# Side-chain swaps in a nanobody against UPF0102 protein DC011_03305

The target is UPF0102 protein DC011_03305, from the Bacteroidota/Chlorobiota group.

Target sequence: MTTKQELGAIGEATAADYLVDKGWTLLEQNYHFEKSEVDLVAYDGFCIVFVEVKTRQSTEFGYPDEGLSDGQLRRIQKAGAAWIYERKMDPSPTRVDLIGIVMDPGSDLPPVIEHLEGVDR

Starting nanobody, numbered sequentially along the chain: DVQLVESGGGLVQAGGSLGLSCAASGTISDDYIAGWYRQAPGKQREMVATSLSPDSPYYADSAKGRFTISRDNAKNTVYLQMNSLKPEDTAVYYCNYNIRSSGRGRTPYWGQGTQVTVSS

In silico complex, binder last:
């Protein structure tokens, strides 16, 4: 039986591996600043990408993805700016992406991954 | 093109230490991001440590306090010193470089992986 916390952790690890398989570099995971958080910080070769991961469980498969609210986006952007300052990053373009993951507990089917690039645009 | 040569893996007892190195062949700019990843059998690949610059190391929680990433730009080499090793650290370790070649983006390169096995 998979708890909500366990499902979220599996989803974040799945998203991280997906990005690495695309040739991206992971720069940080679960960065926290004040009341804001960034699930993954990655580099796609051009942009520093702040990634929100949303994981869903479905026994019937195919649950639709959800977008980011304006509040969620502002929270991610605030934490992202803090990350850049704290890590002393040279100026680079930044972007916010959303990765939706749907997986079935107890199934050997692979997770369904939907990657929405540039949701802050 | 750039090739990465990893070395330093092997078998070690719990509590022991290993040093990994990853040298990039050829002439490359000093403007690179390098890191170490690992993958244990049946598990997803995870970041272990990333060096954004010589002064900016970042570590996964599982590595903090035990592992140290460093780099020597004169040798185009990135190191991972692993201390206080645990059986849970058993995995194939991969190095990754993202090297700037033409002024804007960086091109990713991956090593072939080196096995680290920690026995109890």
């Amino acid at each position: 039986m998979t708890t909500k916390q366990e499902l979220g952790a599996i989803g974040e690890a799945t998203a991280a591996d997906y990005l690495v398989d695309k040739g991206w570099t992971l720069l940080e995971q679960n960065y926290h600043f004040e009341k804001s958080e960034v699930d993954l910080v990655a580099y796609d070769g051009f942009c520093i990408v702040f990634v929100e991961v949303k994981t869903r469980q479905s026994t019937e498969f195919g649950y639709p993805d959800e977008g980011l609210s304006d509040g969620q986006l502002r929270r991610i952007q605030k934490a992202g700016a803090a990350w850049i300052y704290e890590r002393k990053m040279d100026p680079s373009p930044t972007r916010v992406d959303l990765i939706g993951i749907v997986m079935d507990p107890g199934s050997d089917l692979p997770p369904v991954i939907e990657h929405l690039e540039g949701v802050d645009r | 093109d750039v090739q990465l040569v990893e070395s330093g893996g092997g078998l070690v007892q719990a509590g022991g230490s290993l040093g990994l190195s990853c040298a990039a062949s050829g002439t490359i700019s000093d403007d690179y991001i390098a890191g170490w990843y690992r993958q244990a059998p049946g598990k997803q690949r995870e970041m272990v440590a990333t060096s954004l610059s010589p002064d900016s190391p970042y570590y996964a929680d599982s590595a903090k306090g035990r592992f140290t990433i460093s780099r020597d730009n004169a040798k185009n080499t990135v190191y991972l010193q692993m201390n206080s090793l645990k059986p849970e650290d058993t995995a194939v370790y991969y190095c990754n470089y993202n090297i700037r070649s033409s002024g804007r983006g960086r091109t990713p390169y991956w090593g072939q992986g080196t096995q680290v096995t920690v026995s109890s």

All structures and binding effects here are computed predictions, not experimental measurements.

## Leu52Arg and Gly105Tyr

The nanobody receives Leu52Arg in CDR2 and Gly105Tyr in CDR3, and the variant scores far below the parent sequence, here the starting design. Leu52 rests against target Met89, while Gly105 grazes target Gly45 and Phe46. The variant has no reliably predicted pose. A charge at a hydrophobic contact or a ring in place of glycine could each be responsible, and neither swap is kept.

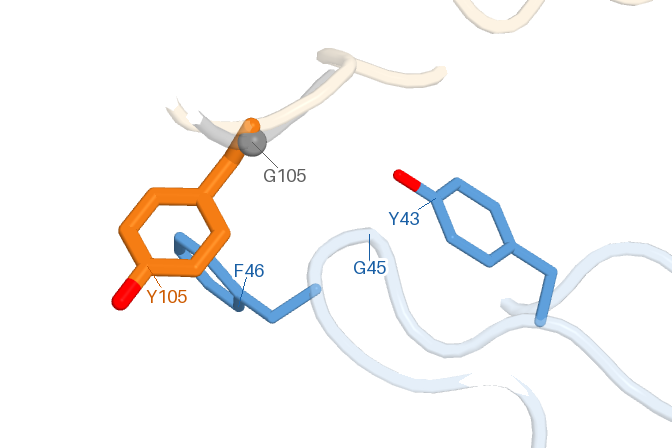
Gly105Tyr, laid onto the parent pose near target Tyr43, Gly45 and Phe46, with the old residue gray, the new one orange and target residues blue. Here and below, any dashes link polar atoms that lie close in one sampled model; the text counts only contacts that most of the models share.

## Leu52Val

Leu52Val, made alone in CDR2, is disfavored by the calculation. Valine is still hydrophobic but one carbon shorter, so it may not reach target Met89 as leucine does. The modelled complex is too uncertain to confirm this. Leucine stays.

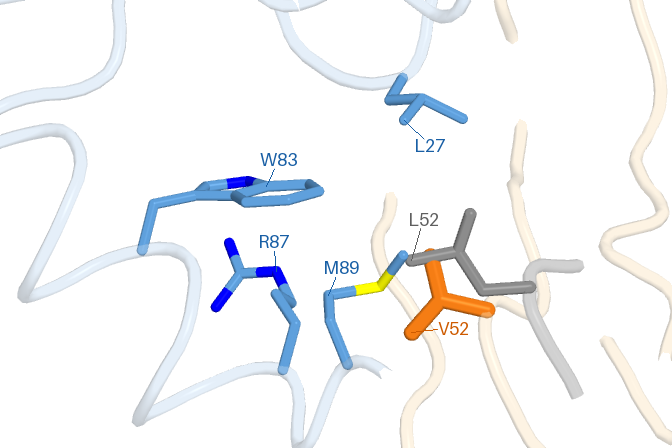
Leu52Val beside target Leu27, Trp83, Arg87 and Met89.

## Tyr58Asn

The CDR2 swap Tyr58Asn is strongly disfavored. Tyr58 lies against target Arg87 and hydrogen bonds to its backbone. Asparagine can also form hydrogen bonds but lacks the ring's reach and flat surface, a plausible cause of the loss, although its contacts cannot be placed with confidence. Tyrosine is retained.

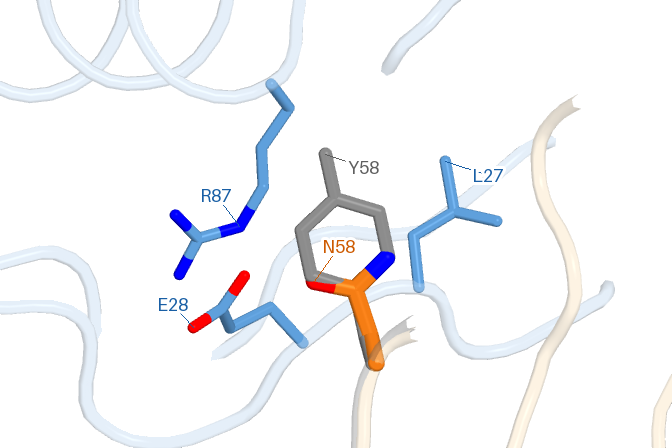
Tyr58Asn, laid onto the parent pose, with target Leu27, Glu28 and Arg87.

## Leu52Ile and Arg106Met

Pairing Leu52Ile in CDR2 with Arg106Met in CDR3 gives a variant that scores below the parent sequence. Isoleucine changes the shape of the side chain facing target Met89, and methionine cannot reproduce the hydrogen bond from Arg106 to target Tyr43. No dependable pose emerges, and the two effects cannot be separated. The pair is dropped.

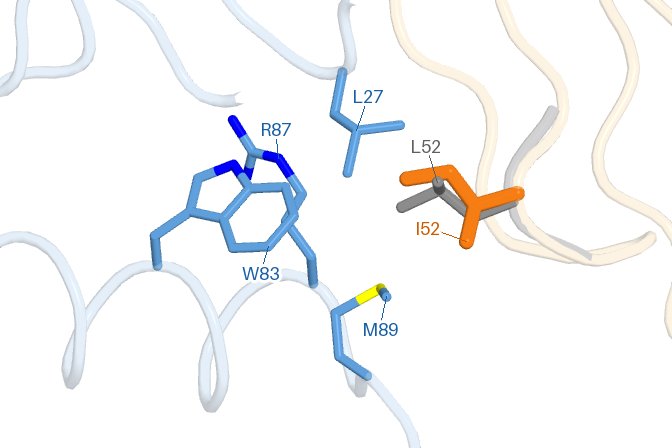
Leu52Ile, laid onto the parent pose, with target Leu27, Trp83, Arg87 and Met89.

## Asn96Arg

Asn96Arg, at the base of CDR3, is favored by the calculation. Asparagine only brushes target Thr25, whereas arginine hydrogen bonds to the backbone of target Val20 and Trp24. A long side chain tipped with hydrogen-bond donors suits exposed carbonyl oxygens, which may explain the gain.

The pose also shifts. Binder Asn98 gains a hydrogen bond to the backbone of target Gly23, while binder Thr50 loses one to the backbone of target Leu26. This variant becomes the parent sequence.

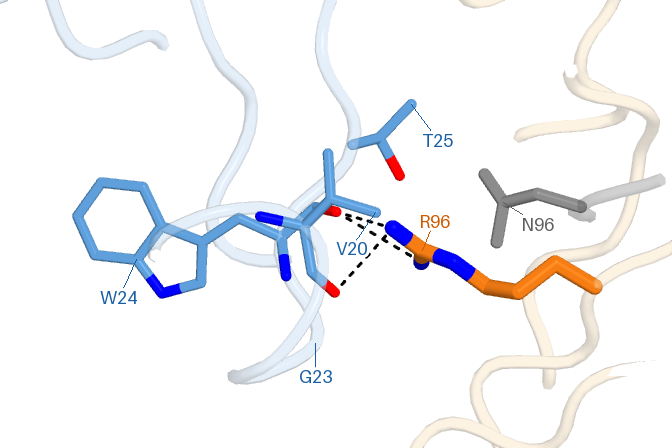
Asn96Arg with target Val20, Gly23, Trp24 and Thr25.

## Arg96Gln

With Arg96Gln at the same position, the nanobody scores far below its new parent. The shorter, neutral glutamine gives up both backbone hydrogen bonds and only skims target Gly23 and Thr25. Binder Thr50 recovers its bond to target Leu26, and binder Asp61 no longer sits near the like charge of target Glu28, but these changes apparently do not compensate. Arg96 stays.

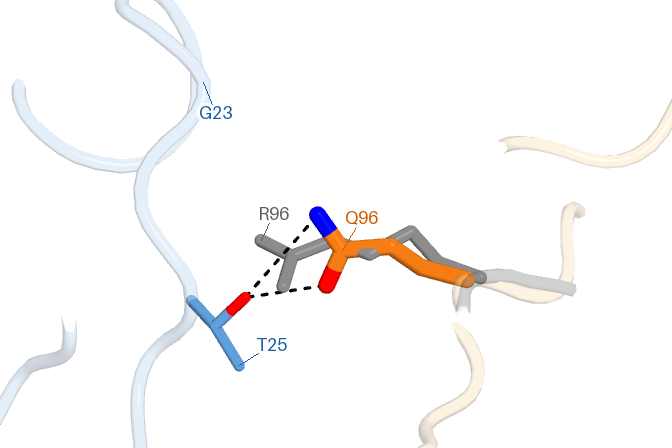
Arg96Gln near target Gly23 and Thr25, with the parent laid onto the new pose.

## Arg106Met

Arg106Met in CDR3, now made alone, scores far above the parent sequence. In this parent's pose, Arg106 no longer bonds to target Tyr43 and makes only glancing contact with target Lys22, Gly23 and Gly45. Methionine settles against Gly45, and binder Arg100 gains a hydrogen bond to that glycine's backbone.

Glycine leaves the target's main chain exposed, and a flexible, uncharged side chain probably lies on it more easily than one whose charge needs water. The swap is carried forward. Its earlier test included Leu52Ile and lacked Arg96, so a disfavored pair need not rule out its members.

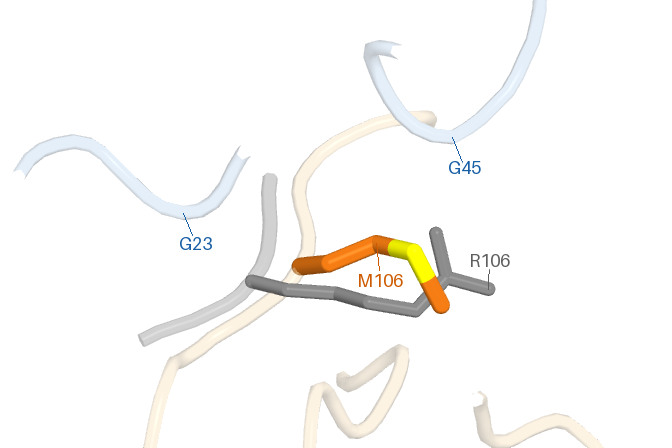
Arg106Met with target Gly23 and Gly45.

## Tyr58Ser

The calculation strongly disfavors Tyr58Ser in CDR2. In the current parent, Tyr58 nestles among target Leu27, Trp83, Arg87 and Met89, and hydrogen bonds to target Glu28, Trp83 and the Leu27 backbone. Serine keeps only the contacts with Leu27.

Adjustments elsewhere, including new packing between binder Ile33 and target Thr25, do not rescue the variant. A hydroxyl without the ring appears insufficient, and tyrosine remains.

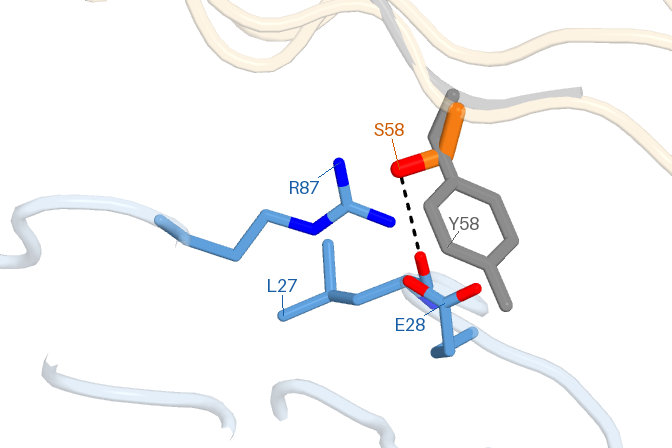
Tyr58Ser near target Leu27, Glu28 and Arg87, with the parent laid onto the new pose.

## Ile33Lys and Tyr58Lys

Together, Ile33Lys in CDR1 and Tyr58Lys in CDR2 score far below the parent sequence. Ile33 normally leans on target Tyr43, so both swaps put charges at packing positions, one of them near the positive target Arg87. This may be costly, but the variant's placement is unresolved and neither lysine can be singled out. Both are discarded.

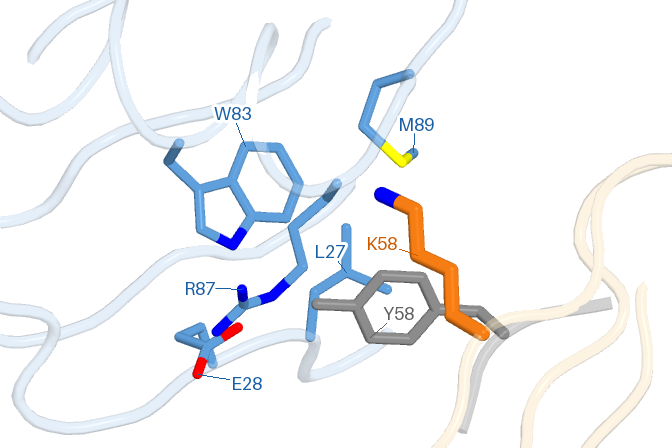
Tyr58Lys, laid onto the parent pose, with target Leu27, Glu28, Trp83, Arg87 and Met89.

## Ile33Thr and Arg96Asn

Combining Ile33Thr in CDR1 with Arg96Asn in CDR3 yields a variant that scores above the parent sequence. Threonine branches as isoleucine does and preserves the contact with target Tyr43, while adding a hydrogen bond to target Thr25. Position 96, back to its starting asparagine, loses its bonds to target Val20 and Trp24 and has no lasting contact.

Elsewhere, binder Leu52 gains packing against target Thr25 and Tyr43, and binder Met106 against target Gly23, while binder Tyr58 loses its hydrogen bond to target Trp83. Neither swap can be credited alone, but Arg96 is evidently dispensable in this setting. Both swaps enter the parent sequence.

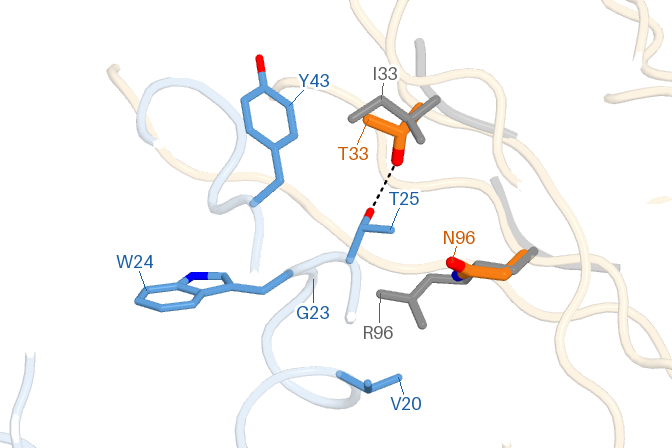
Ile33Thr and Arg96Asn with target Val20, Gly23, Trp24, Thr25 and Tyr43.

## Met106Leu

Met106Leu in CDR3 scores about level with the parent sequence. Leucine still covers target Gly45 but not Gly23. Binder Tyr58 also loses its contacts with target Arg87, and binder Asn98 its hydrogen bond to target Thr25. The contacts do not explain why these losses cost so little. The position seems to accept either nonpolar side chain, and methionine stays.

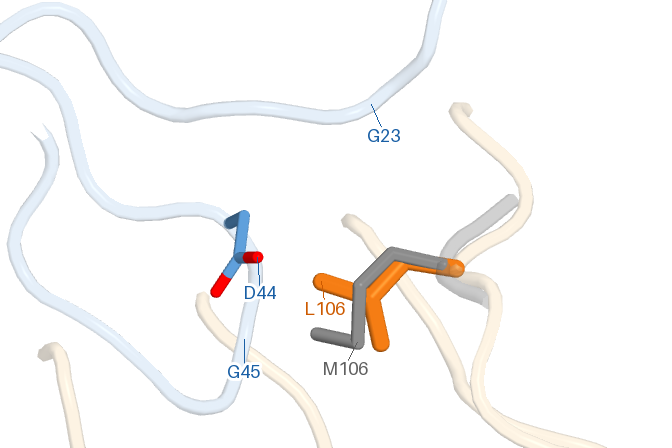
Met106Leu with target Gly23, Asp44 and Gly45.

## Arg100Trp

Arg100Trp, also in CDR3, is heavily disfavored. Arginine reaches the backbone of target Gly45 with a hydrogen bond that a rigid, bulky indole may be unable to reproduce. The calculation gives no trustworthy pose against which to check this idea. Arg100 is kept.

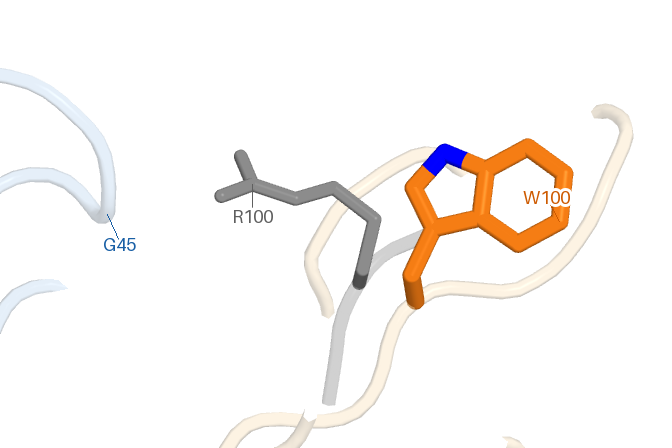
Arg100Trp, laid onto the parent pose, with target Gly45.

## Leu52Gly and Tyr58Thr

The double CDR2 swap Leu52Gly and Tyr58Thr scores far below the parent sequence. Leu52 now lies across target Thr25, Leu27 and Tyr43, and Tyr58 occupies the neighboring patch around target Trp83. Neither smaller replacement holds a persistent contact, and the nanobody adopts a different pose. Together the swaps probably remove too much packing surface, and they are not kept.

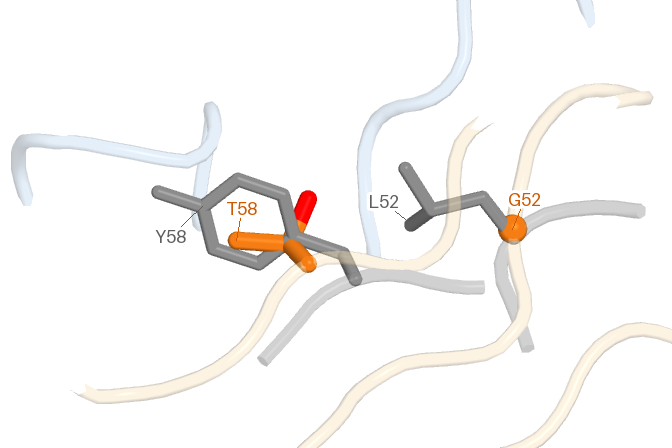
Leu52Gly and Tyr58Thr, with the parent laid onto the new pose and no target residue near enough to draw.

## Leu52Ile and Tyr58Asn

At the same two positions, Leu52Ile with Tyr58Asn is strongly disfavored by the calculation. The nanobody again sits differently: Ile52 meets target Phe33, Lys78, Ala82 and Tyr85, while Asn58 scarcely reaches Tyr85. These contacts replace the original CDR2 packing, so they likely reflect displacement more than a better fit. The parent sequence is unchanged.

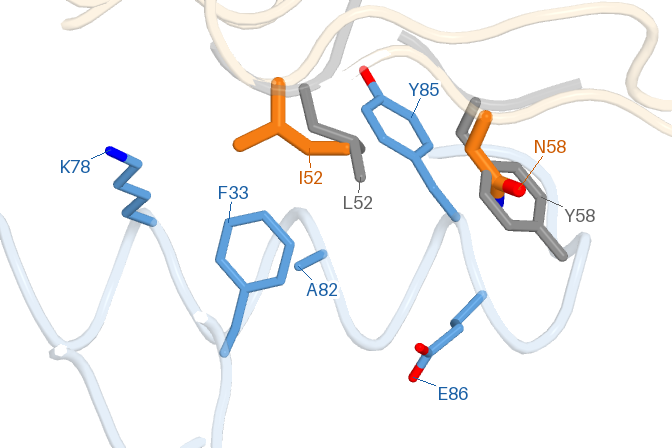
Leu52Ile and Tyr58Asn near target Phe33, Lys78, Ala82, Tyr85 and Glu86, with the parent laid onto the new pose.

## Tyr58Ser and Arg100Gln

A variant carrying Tyr58Ser in CDR2 and Arg100Gln in CDR3 scores far below the parent sequence. It removes the aromatic ring and shortens the side chain that bonds to target Gly45, and its binding geometry is uncertain. Tyr58Ser was already very costly alone in an earlier parent, so this result says little about glutamine at 100. Neither swap is adopted.

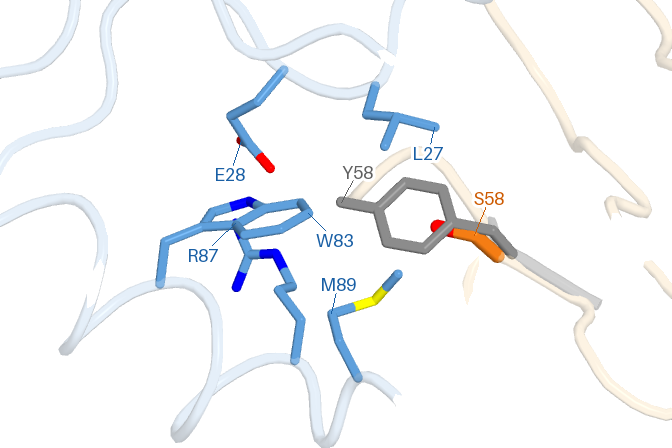
Tyr58Ser, laid onto the parent pose, with target Leu27, Glu28, Trp83, Arg87 and Met89.

## Thr33Leu and Tyr58Trp

Thr33Leu in CDR1 and Tyr58Trp in CDR2 are strongly disfavored as a pair. Leucine cannot hydrogen bond to target Thr25 as threonine does. Tryptophan is aromatic but larger than tyrosine and lacks its hydroxyl. Either difference could matter, and no reliable pose distinguishes them. Both swaps are set aside.

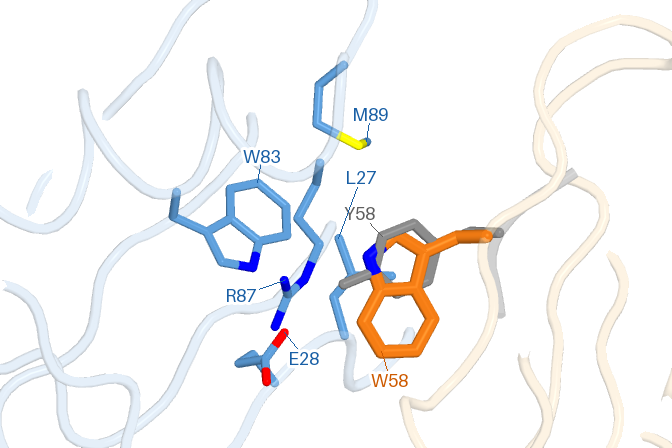
Tyr58Trp, laid onto the parent pose, with target Leu27, Glu28, Trp83, Arg87 and Met89.

## Tyr58Gln

Tyr58Gln in CDR2 scores far below the parent sequence. Tyrosine's packing and its hydrogen bonds to target Leu27, Glu28 and Arg87 give way to a faint contact with target Phe33 in a different pose. A flexible amide apparently cannot hold CDR2 in place as the ring does, and tyrosine stays.

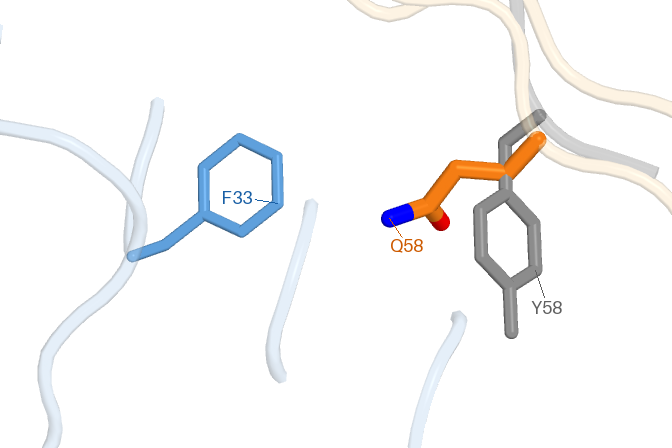
Tyr58Gln near target Phe33, with the parent laid onto the new pose.

## The resulting design: Ile33Thr and Arg106Met

The best design carries Ile33Thr and Arg106Met, with position 96 returned to asparagine. It scores far above the starting nanobody, and its interface is predicted with confidence.

Final sequence: DVQLVESGGGLVQAGGSLGLSCAASGTISDDYTAGWYRQAPGKQREMVATSLSPDSPYYADSAKGRFTISRDNAKNTVYLQMNSLKPEDTAVYYCNYNIRSSGRGMTPYWGQGTQVTVSS

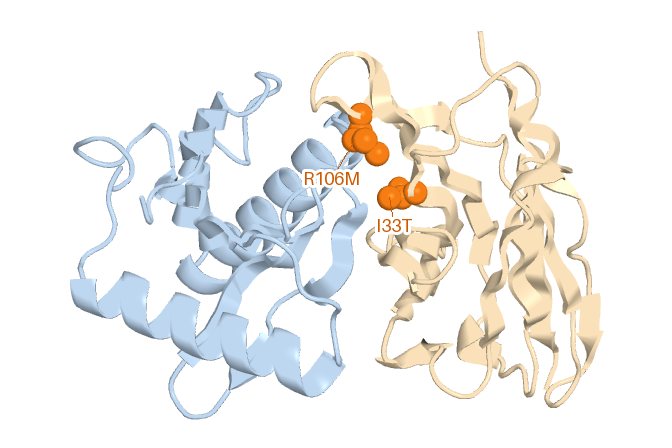
The whole final complex, with the target pale blue, the binder pale orange and the side chains that differ from the start as orange spheres.

## What this target wants from a binder

The predictions favor tyrosine at binder position 58, where it combines hydrogen bonds with packing against target Leu27, Trp83, Arg87 and Met89. Nearby they favor leucine at 52, spanning target Thr25, Leu27 and Tyr43. Threonine at 33 offers both packing and a hydrogen bond, although it was favored only as part of a pair.

In CDR3, the calculation prefers methionine or leucine at 106 against target Gly45, with arginine at 100 bonding to that residue's backbone. Arginine at 96 helps in one setting but is not required.

The binder's framework supplies further modelled contacts that no swap tests. Arg45 forms salt bridges with target Asp17 and Asp21, and binder Tyr37 and Trp110 rest on target Val20.

The predictions argue against replacing Tyr58, shortening Leu52, or placing tryptophan at 100 or glutamine at 96. Variants that bring positive charges to packing positions 33, 52 and 58 are also disfavored, though that evidence comes only from paired swaps.